A glutamate projecting from a helix marks this site on ketosteroid isomerase from Acidobacteriota. Around it lie polar and hydrophobic side chains of the same helix, a proline-containing loop and the target's C-terminal end. The binder was a nanobody, numbered here sequentially rather than by an antibody scheme. All structures and outcomes below were computed with a structural model, so they are plausible predictions that no experiment has checked.

Target sequence: MTEQISADKISRAVRAYFLAIRAMDADAFANTFAEDGTTCDPMGTPSIAGRDGIREFLSSICKNFKSVGLTEESIFVAGNGAAVKWTGKGTSANGKEVRFEGIDVFEVNQDGKIQNVWAYWNPAEMIAQL

Starting nanobody: EVQLVESGGGLVKPGGSLRLSCAASGRTFSNKILAWFRQAPGKEREFVSAINWDGSTEYADSVKGRFTISRDNAKNSLYLQMNSLRAEDTAVYYCAASSWVLDSYDSDLWQYWGQGTLVTVSS

The two are predicted to dock like this:
Amino acid sequence: MTEQISADKISRAVRAYFLAIRAMDADAFANTFAEDGTTCDPMGTPSIAGRDGIREFLSSICKNFKSVGLTEESIFVAGNGAAVKWTGKGTSANGKEVRFEGIDVFEVNQDGKIQNVWAYWNPAEMIAQL
Amino acid sequence: EVQLVESGGGLVKPGGSLRLSCAASGRTFSNKILAWFRQAPGKEREFVSAINWDGSTEYADSVKGRFTISRDNAKNSLYLQMNSLRAEDTAVYYCAASSWVLDSYDSDLWQYWGQGTLVTVSS
């Protein structure tokens, strides 16, 4: 009945999330989430629930970039989750380079799947570079 | 995944009005960005209008002031009210949807498309 999982499982779930984005692999990305997992990305937009919607979200981003990825620079694990400072870089579909950064907060379930993401970043700052 | 079906196209005289509808099936309509594009014979598909999840809108200069985009998330529907129609508005009109779009004007960046509805503006 405890919902806490090992810090090692949490770290693996977080790293799998970022690895899937670097691979631009929407199926792998969706599979890092629980079936009913949610993401709010960025904060202030409607939450997306379920693997199908989460897969579609990364797929739509990938259509806009030749390459894009986020690097998890610092991972702070506590309880059943983590706060992660990341940096991002990408090449847009028309060849322009962007760099951006943010913080994601994760909750991870007992199966080692991401239950919730809250992404703190400002896409307007990235879009202004294009 | 989203399936989109346009309706409401037809023949109309210059200066007239027409209202297009796009019915969506799928559970995630409300968090999509939605758009209308059009394609005249022999021309490339061009952006007409978009509406974000928060209701904010964008219009091509050629239709601004004459066309109004709106959405009804309860009915999973997108609309385009077209007033003061001109012969140059003759085209097949497509609705489109995407979770995320960097450049609304680039049709290649949109995920989902309807099959289109024909609007003919003719004397």

At the start, that glutamate, the target's Glu56, formed a salt bridge with the binder's Lys32 and hydrogen bonds with its Glu1, Gln111 and Tyr112. The binder's Asn31 and Trp53 lay against the target loop around Pro46. From CDR3, Trp100 rested among the target's Ile61, Asn64, Phe65 and Met126, while Leu102 reached the target's Ile127 and Leu130. Each round began from the best design so far, and only improvements were carried forward.

The first swap, Q111S in CDR3, was predicted to be severely damaging. The binder's glutamine had lain against the target's Ser60 and hydrogen-bonded to the backbone of its Glu56. With serine, the nanobody could not be placed reliably, perhaps because the shorter side chain lacked the reach to steady it.

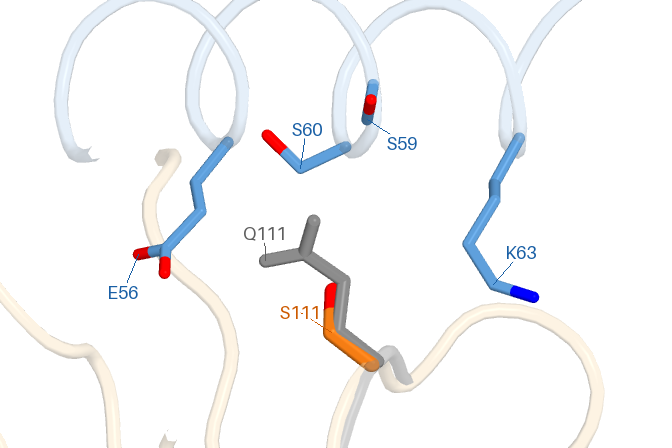
Q111S laid onto the earlier pose, with the old side chain in gray, the new one in orange and the target's Glu56, Ser59, Ser60 and Lys63 in blue. These views use one predicted model apiece and draw its polar contacts as dashes; a bond that most other predictions lack is treated as absent in the text.

W110F, next door, left predicted affinity about the same. The binder's tryptophan had only grazed the target's Lys63, and phenylalanine found no lasting partner. The nanobody shifted, bringing its Val2, Arg27 and Thr28 to the helix while losing other contacts, apparently an even trade.

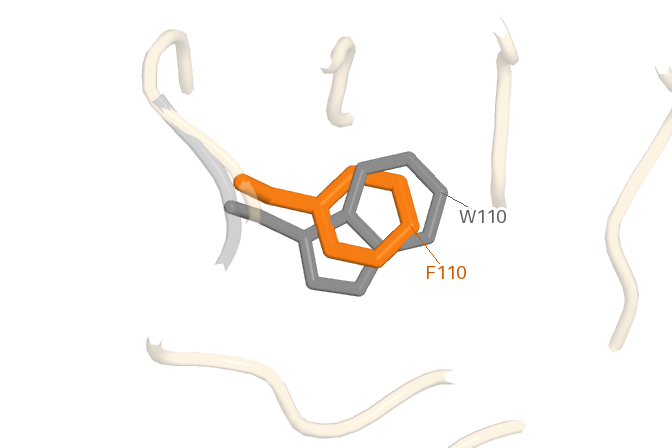
W110F, with the old binder laid onto the new pose.

The combination K32Y/S99A/S104N/Q111S underperformed in silico. In CDR1, Tyr32 replaced the salt bridge to the target's Glu56 with a hydrogen bond. In CDR3, Ala99 still met the target's Phe57, Asn104 brushed the target's C-terminal end, and Ser111 bonded to the target's Ser60 and Asn64. The pose moved, and the binder's Trp100 and Leu102 lost their backbone hydrogen bonds. Q111S was a suspect, given its earlier result, but this round did not separate the swaps.

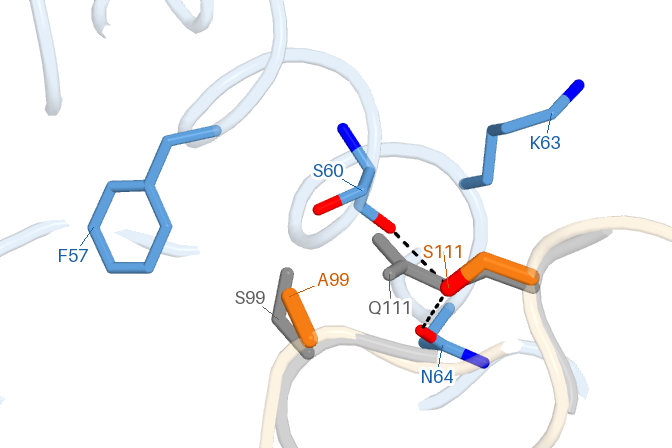
Q111S and S99A near the target's Phe57, Ser60, Lys63 and Asn64, with the old binder laid onto the new pose.

D108G in CDR3 was predicted to be tolerated, with no real gain. Aspartate and glycine alike made only glancing contact with the target's Lys63, suggesting that the acid contributed little despite the opposite charge nearby.

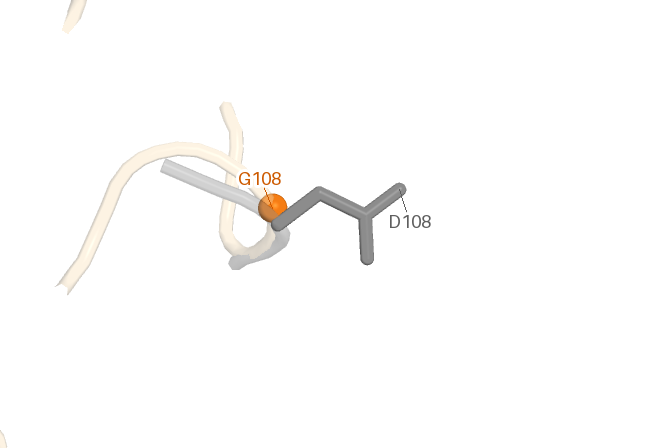
The D108G swap in close-up.

With S98D, also in CDR3, the modelled interaction got weaker. Serine had hardly reached the target's Ser60, whereas aspartate hydrogen-bonded to it and formed a salt bridge with the target's Lys63. The binder's Leu109 gained a backbone bond too, but its Glu1, Trp100 and Gln111 lost hydrogen bonds to the helix. The new contacts seemed to cost more than they returned.

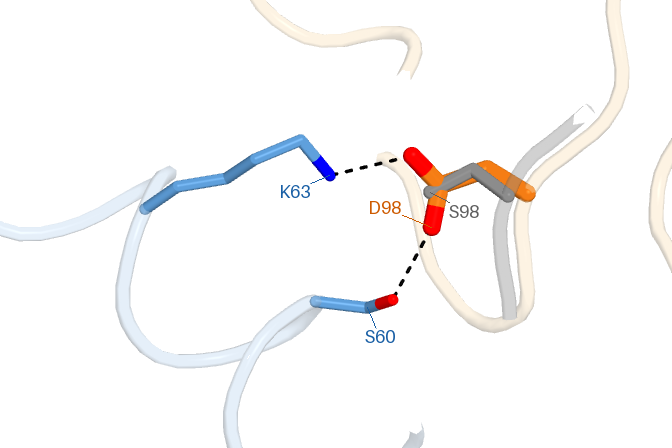
S98D beside the target's Ser60 and Lys63.

N52D/W53Y/S99A/Q111D performed on a par with the best design so far in silico. In CDR2, position 52 stayed out of contact, and Tyr53 covered the target's Thr45 and Pro46 as tryptophan had. The binder's Ala99 remained on the target's Phe57. Its Asp111 exchanged the bond to the target's Glu56 backbone for a hydrogen bond to Ser60 and a salt bridge to Lys63 on the same helix. Glutamine was therefore replaceable, at least in this company.

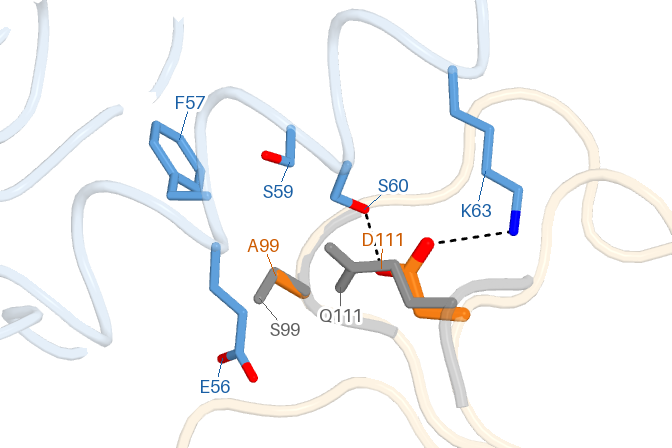
Q111D and S99A with the target's Glu56, Phe57, Ser59, Ser60 and Lys63.

Q111K was expected to reduce affinity sharply. No dependable pose emerged to show what became of glutamine's helix contacts. Lysine has ample length, so repulsion from the target's nearby Lys63 was a more plausible cause.

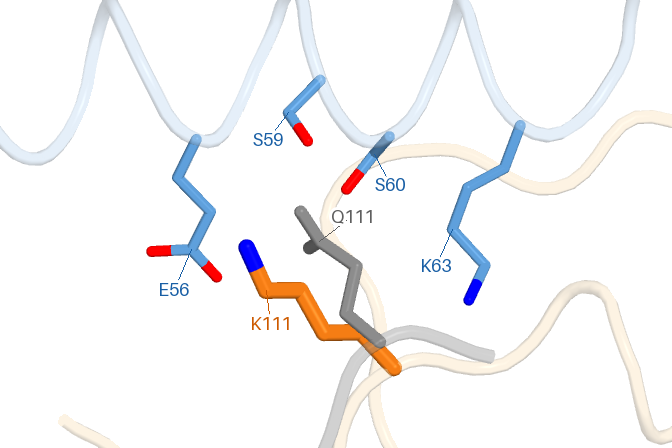
Q111K near the target's Glu56, Ser59, Ser60 and Lys63.

For D108P, predicted affinity was far lower, and the binding geometry was uncertain. Losing aspartate's faint contact with the target's Lys63 hardly explained this, since glycine had been tolerated. Proline restricts the backbone and lacks an amide hydrogen, so it may have distorted CDR3.

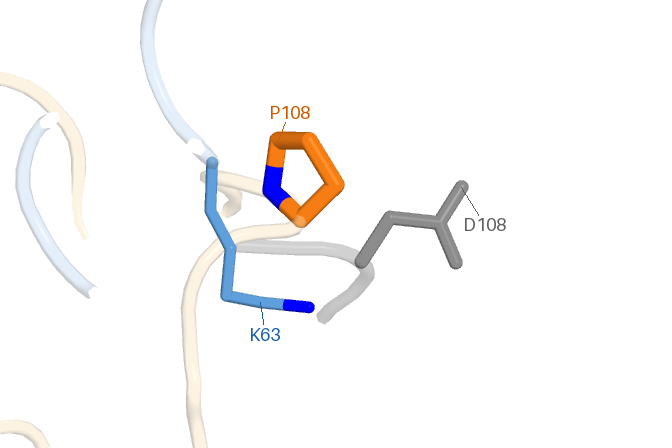
D108P laid onto the earlier pose, beside the target's Lys63.

W110E underperformed by a wide margin in silico and yielded no trustworthy placement. The binder's tryptophan had scarcely met the target's Lys63, and phenylalanine had served equally well. An aromatic ring here probably supported the nanobody's own loop in a way that a flexible acid could not.

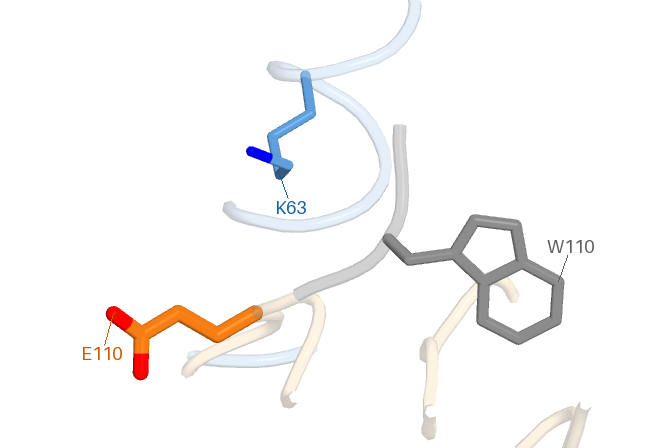
W110E laid onto the earlier pose, with the target's Lys63.

Y105R in CDR3 was predicted to be advantageous and gave a new best design so far. Neither tyrosine nor arginine held a steady contact with the target, so direct interactions did not explain the gain. Elsewhere, the binder's Trp100 picked up the target's Phe57, and its Leu102 picked up the target's Phe65 and Ser92. The loop may have settled more snugly.

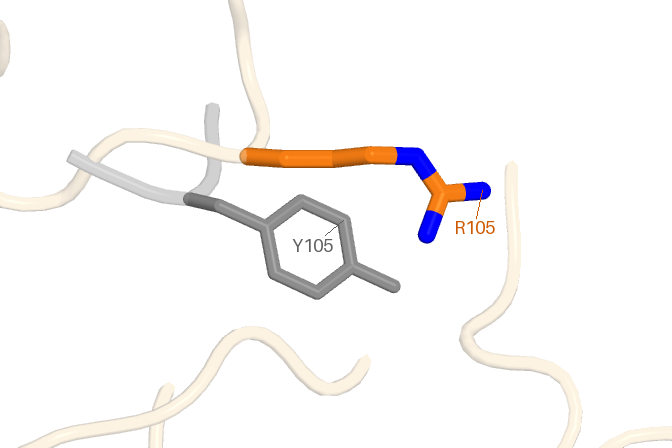
The Y105R swap in close-up.

When Q111S was tried with Arg105 in place, the modelled interaction got much weaker. Serine gave up the bond to the target's Glu56 backbone and bonded farther along that helix, at Ser60 and Asn64. The nanobody moved, and its Trp100 lost both the backbone bond to the target's Ser60 and the contact with the target's Asn64. Serine seemed to find partners at the expense of the rest of CDR3.

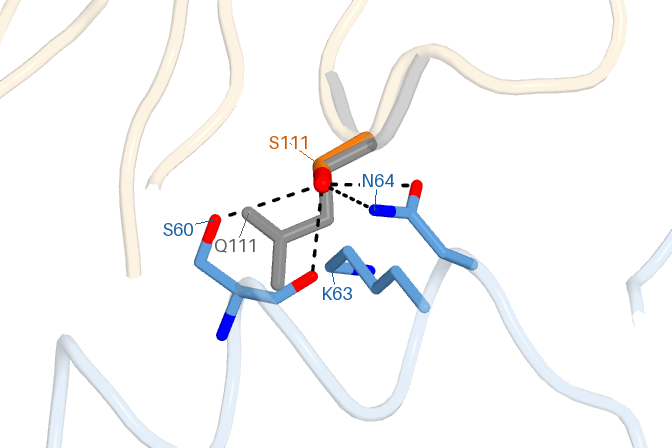
Q111S with the target's Ser60, Lys63 and Asn64, the old binder laid onto the new pose.

Q111A was predicted to be highly damaging. Alanine's methyl group touched the target's Lys63 but could not replace glutamine's hydrogen bond. The pose changed again, and the binder's Trp100 and Leu102 lost their backbone bonds. Similar results from a polar and a nonpolar residue pointed to small size as the shared problem.

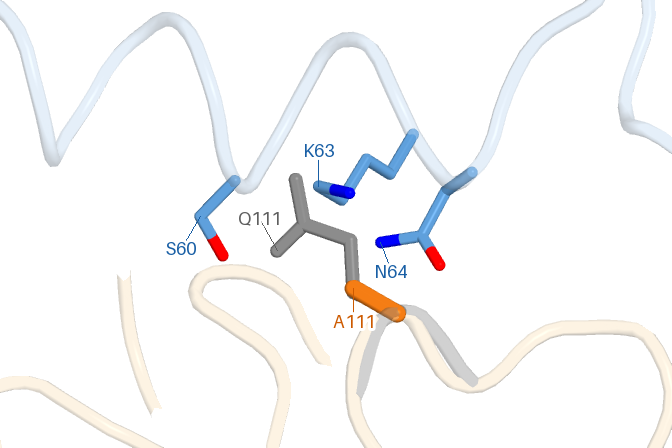
Q111A near the target's Ser60, Lys63 and Asn64, the old binder laid onto the new pose.

N31R in CDR1 outperformed the best design so far in silico and was kept alongside Y105R. Asparagine had simply leaned on the target's Pro46. Arginine stretched across the target's Thr45, Pro46 and Ile48 and hydrogen-bonded to the backbone at Asp41 and Pro46. Its long stem and donor-rich tip suit a loop with exposed carbonyls, which likely outweighed the packing lost by the binder's Trp53 and Trp100.

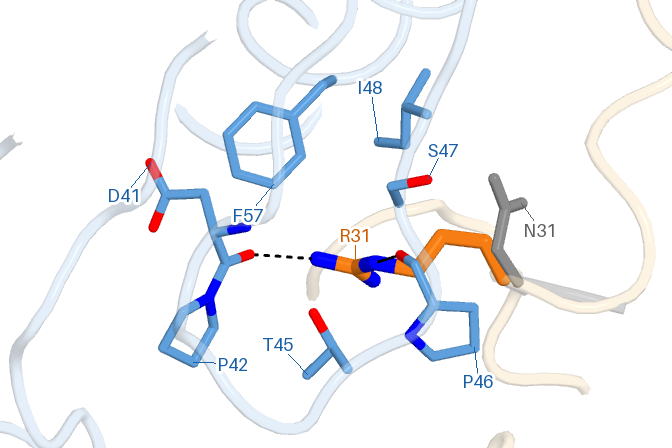
N31R among the target's Asp41, Pro42, Thr45, Pro46, Ser47, Ile48 and Phe57.

Q111S, now on the Arg31 background, gave far lower predicted affinity. Serine again traded the target's Glu56 backbone for bonds to its Ser60 and Asn64. The binder's Trp100 lost the same contacts as before, and its Arg31 lost the bond to the target's Pro46. The improved CDR1 had not compensated for the short side chain.

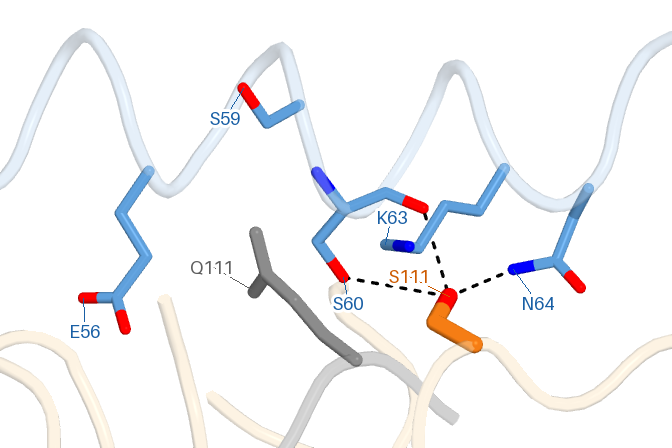
Q111S beside the target's Glu56, Ser59, Ser60, Lys63 and Asn64.

Y112W, at the end of CDR3, was expected to reduce affinity. Both rings rested against the target's Glu56, but only tyrosine hydrogen-bonded to it. With no other contact changes apparent, the missing hydroxyl was the likely reason.

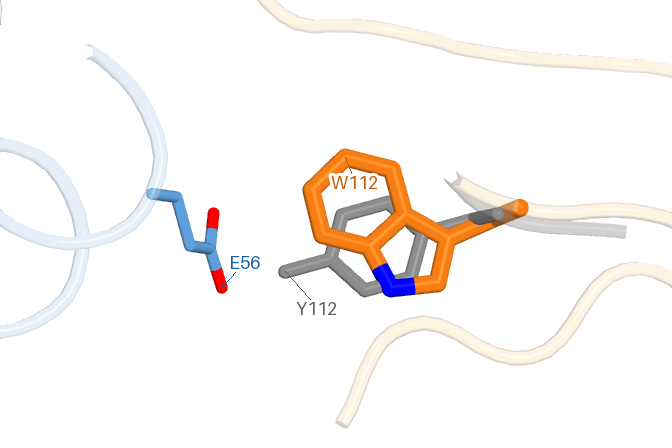
Y112W against the target's Glu56.

After L109T in CDR3, the modelled interaction became far weaker. Leucine had packed against the target's Asn64 and, in this design, made a backbone hydrogen bond to it. Threonine still touched and bonded to that residue, but the binder's Trp100 lost the target's Phe65, and its Arg31 lost the target's Asp41 and Thr45. Leucine's hydrophobic bulk may have helped seat the wider interface.

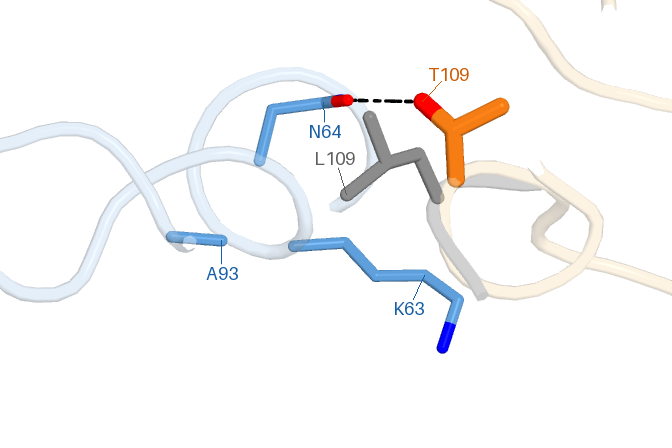
L109T with the target's Lys63, Asn64 and Ala93.

L102W in CDR3 made little difference to predicted affinity and was not kept. Tryptophan preserved the backbone bond to the target's Asn64 and the contact with its Leu130, while exchanging the target's Phe65 and Ser92 for Asn94 and Ile127. The binder's Tyr112 lost its hydrogen bond, and its Arg31 lost some packing. This patch appeared to accept a larger hydrophobe without rewarding it.

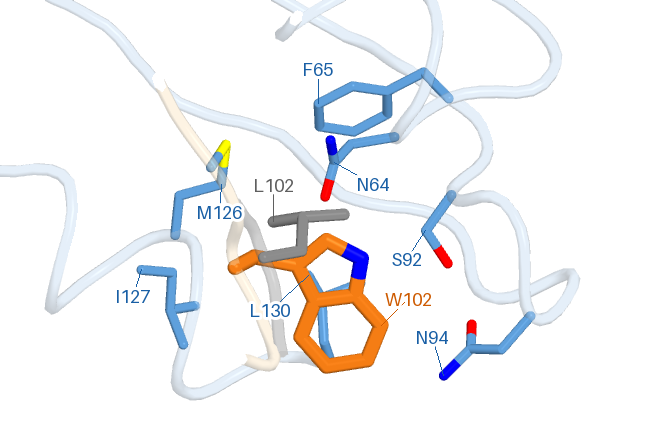
L102W among the target's Asn64, Phe65, Ser92, Asn94, Met126, Ile127 and Leu130.

K32Y/W53Y/D108G/Q111L was expected to enhance affinity, and the set was adopted. The binder's Tyr32 replaced the salt bridge to the target's Glu56 with a hydrogen bond and packing. Its Tyr53 stayed on the target's Thr45 and Pro46, and its Gly108 only skimmed the target's Lys63. The binder's Leu111 gave up glutamine's contacts to lie on the target's Ser59, and its Trp100 regained the target's Phe57. Leucine is close to glutamine in size and may have filled the space that serine and alanine left, although no single swap could be credited.

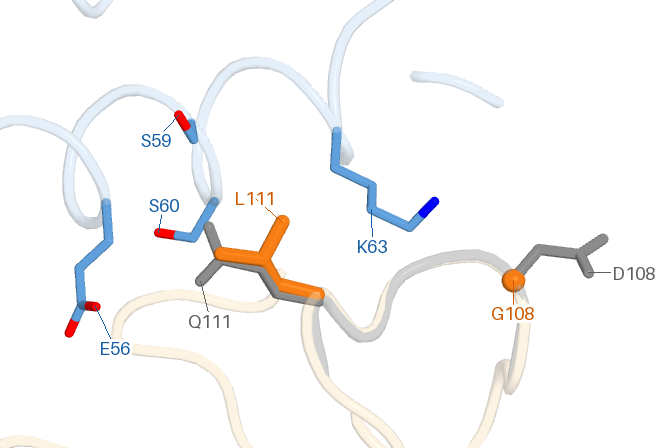
Q111L and D108G with the target's Glu56, Ser59, Ser60 and Lys63.

The best design overall thus carried N31R/K32Y/W53Y/Y105R/D108G/Q111L. It far outperformed the starting nanobody in silico, and its interface was predicted with confidence.

Final nanobody: EVQLVESGGGLVKPGGSLRLSCAASGRTFSRYILAWFRQAPGKEREFVSAINYDGSTEYADSVKGRFTISRDNAKNSLYLQMNSLRAEDTAVYYCAASSWVLDSRDSGLWLYWGQGTLVTVSS

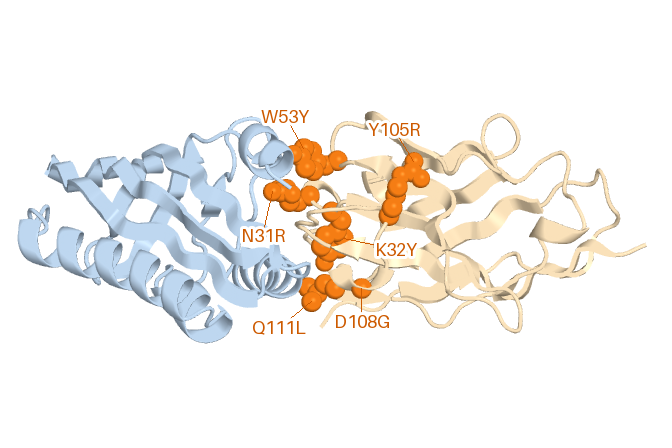
The whole final complex, with the target in pale blue, the binder in pale orange and the side chains that differ from the start as orange spheres.

Taken together, the predictions favored a hydrophobic CDR3 anchor: Trp100 against the target's Phe57, Ile61, Phe65 and Met126, with Leu102 and Leu109 holding the target's Asn64 through packing and backbone bonds. They favored hydrogen-bond donors around the target's Glu56, especially the binder's Tyr112, joined in the final design by its Thr28 and Tyr32. The target loop around Pro46 was best served by arginine at binder position 31 and accepted either tryptophan or tyrosine at 53. Arginine was also preferred at binder position 105, for reasons that remained unclear.

Binder position 111 appeared to need a medium-sized side chain without positive charge: glutamine, or leucine or aspartate in the combinations tried. The binder residues that the predictions disfavored were serine, alanine and lysine at 111, aspartate at 98, proline at 108, threonine at 109, glutamate in place of an aromatic ring at 110, and tryptophan at 112. New polar contacts along the target's helix tended not to pay when they loosened the hold of the binder's Trp100.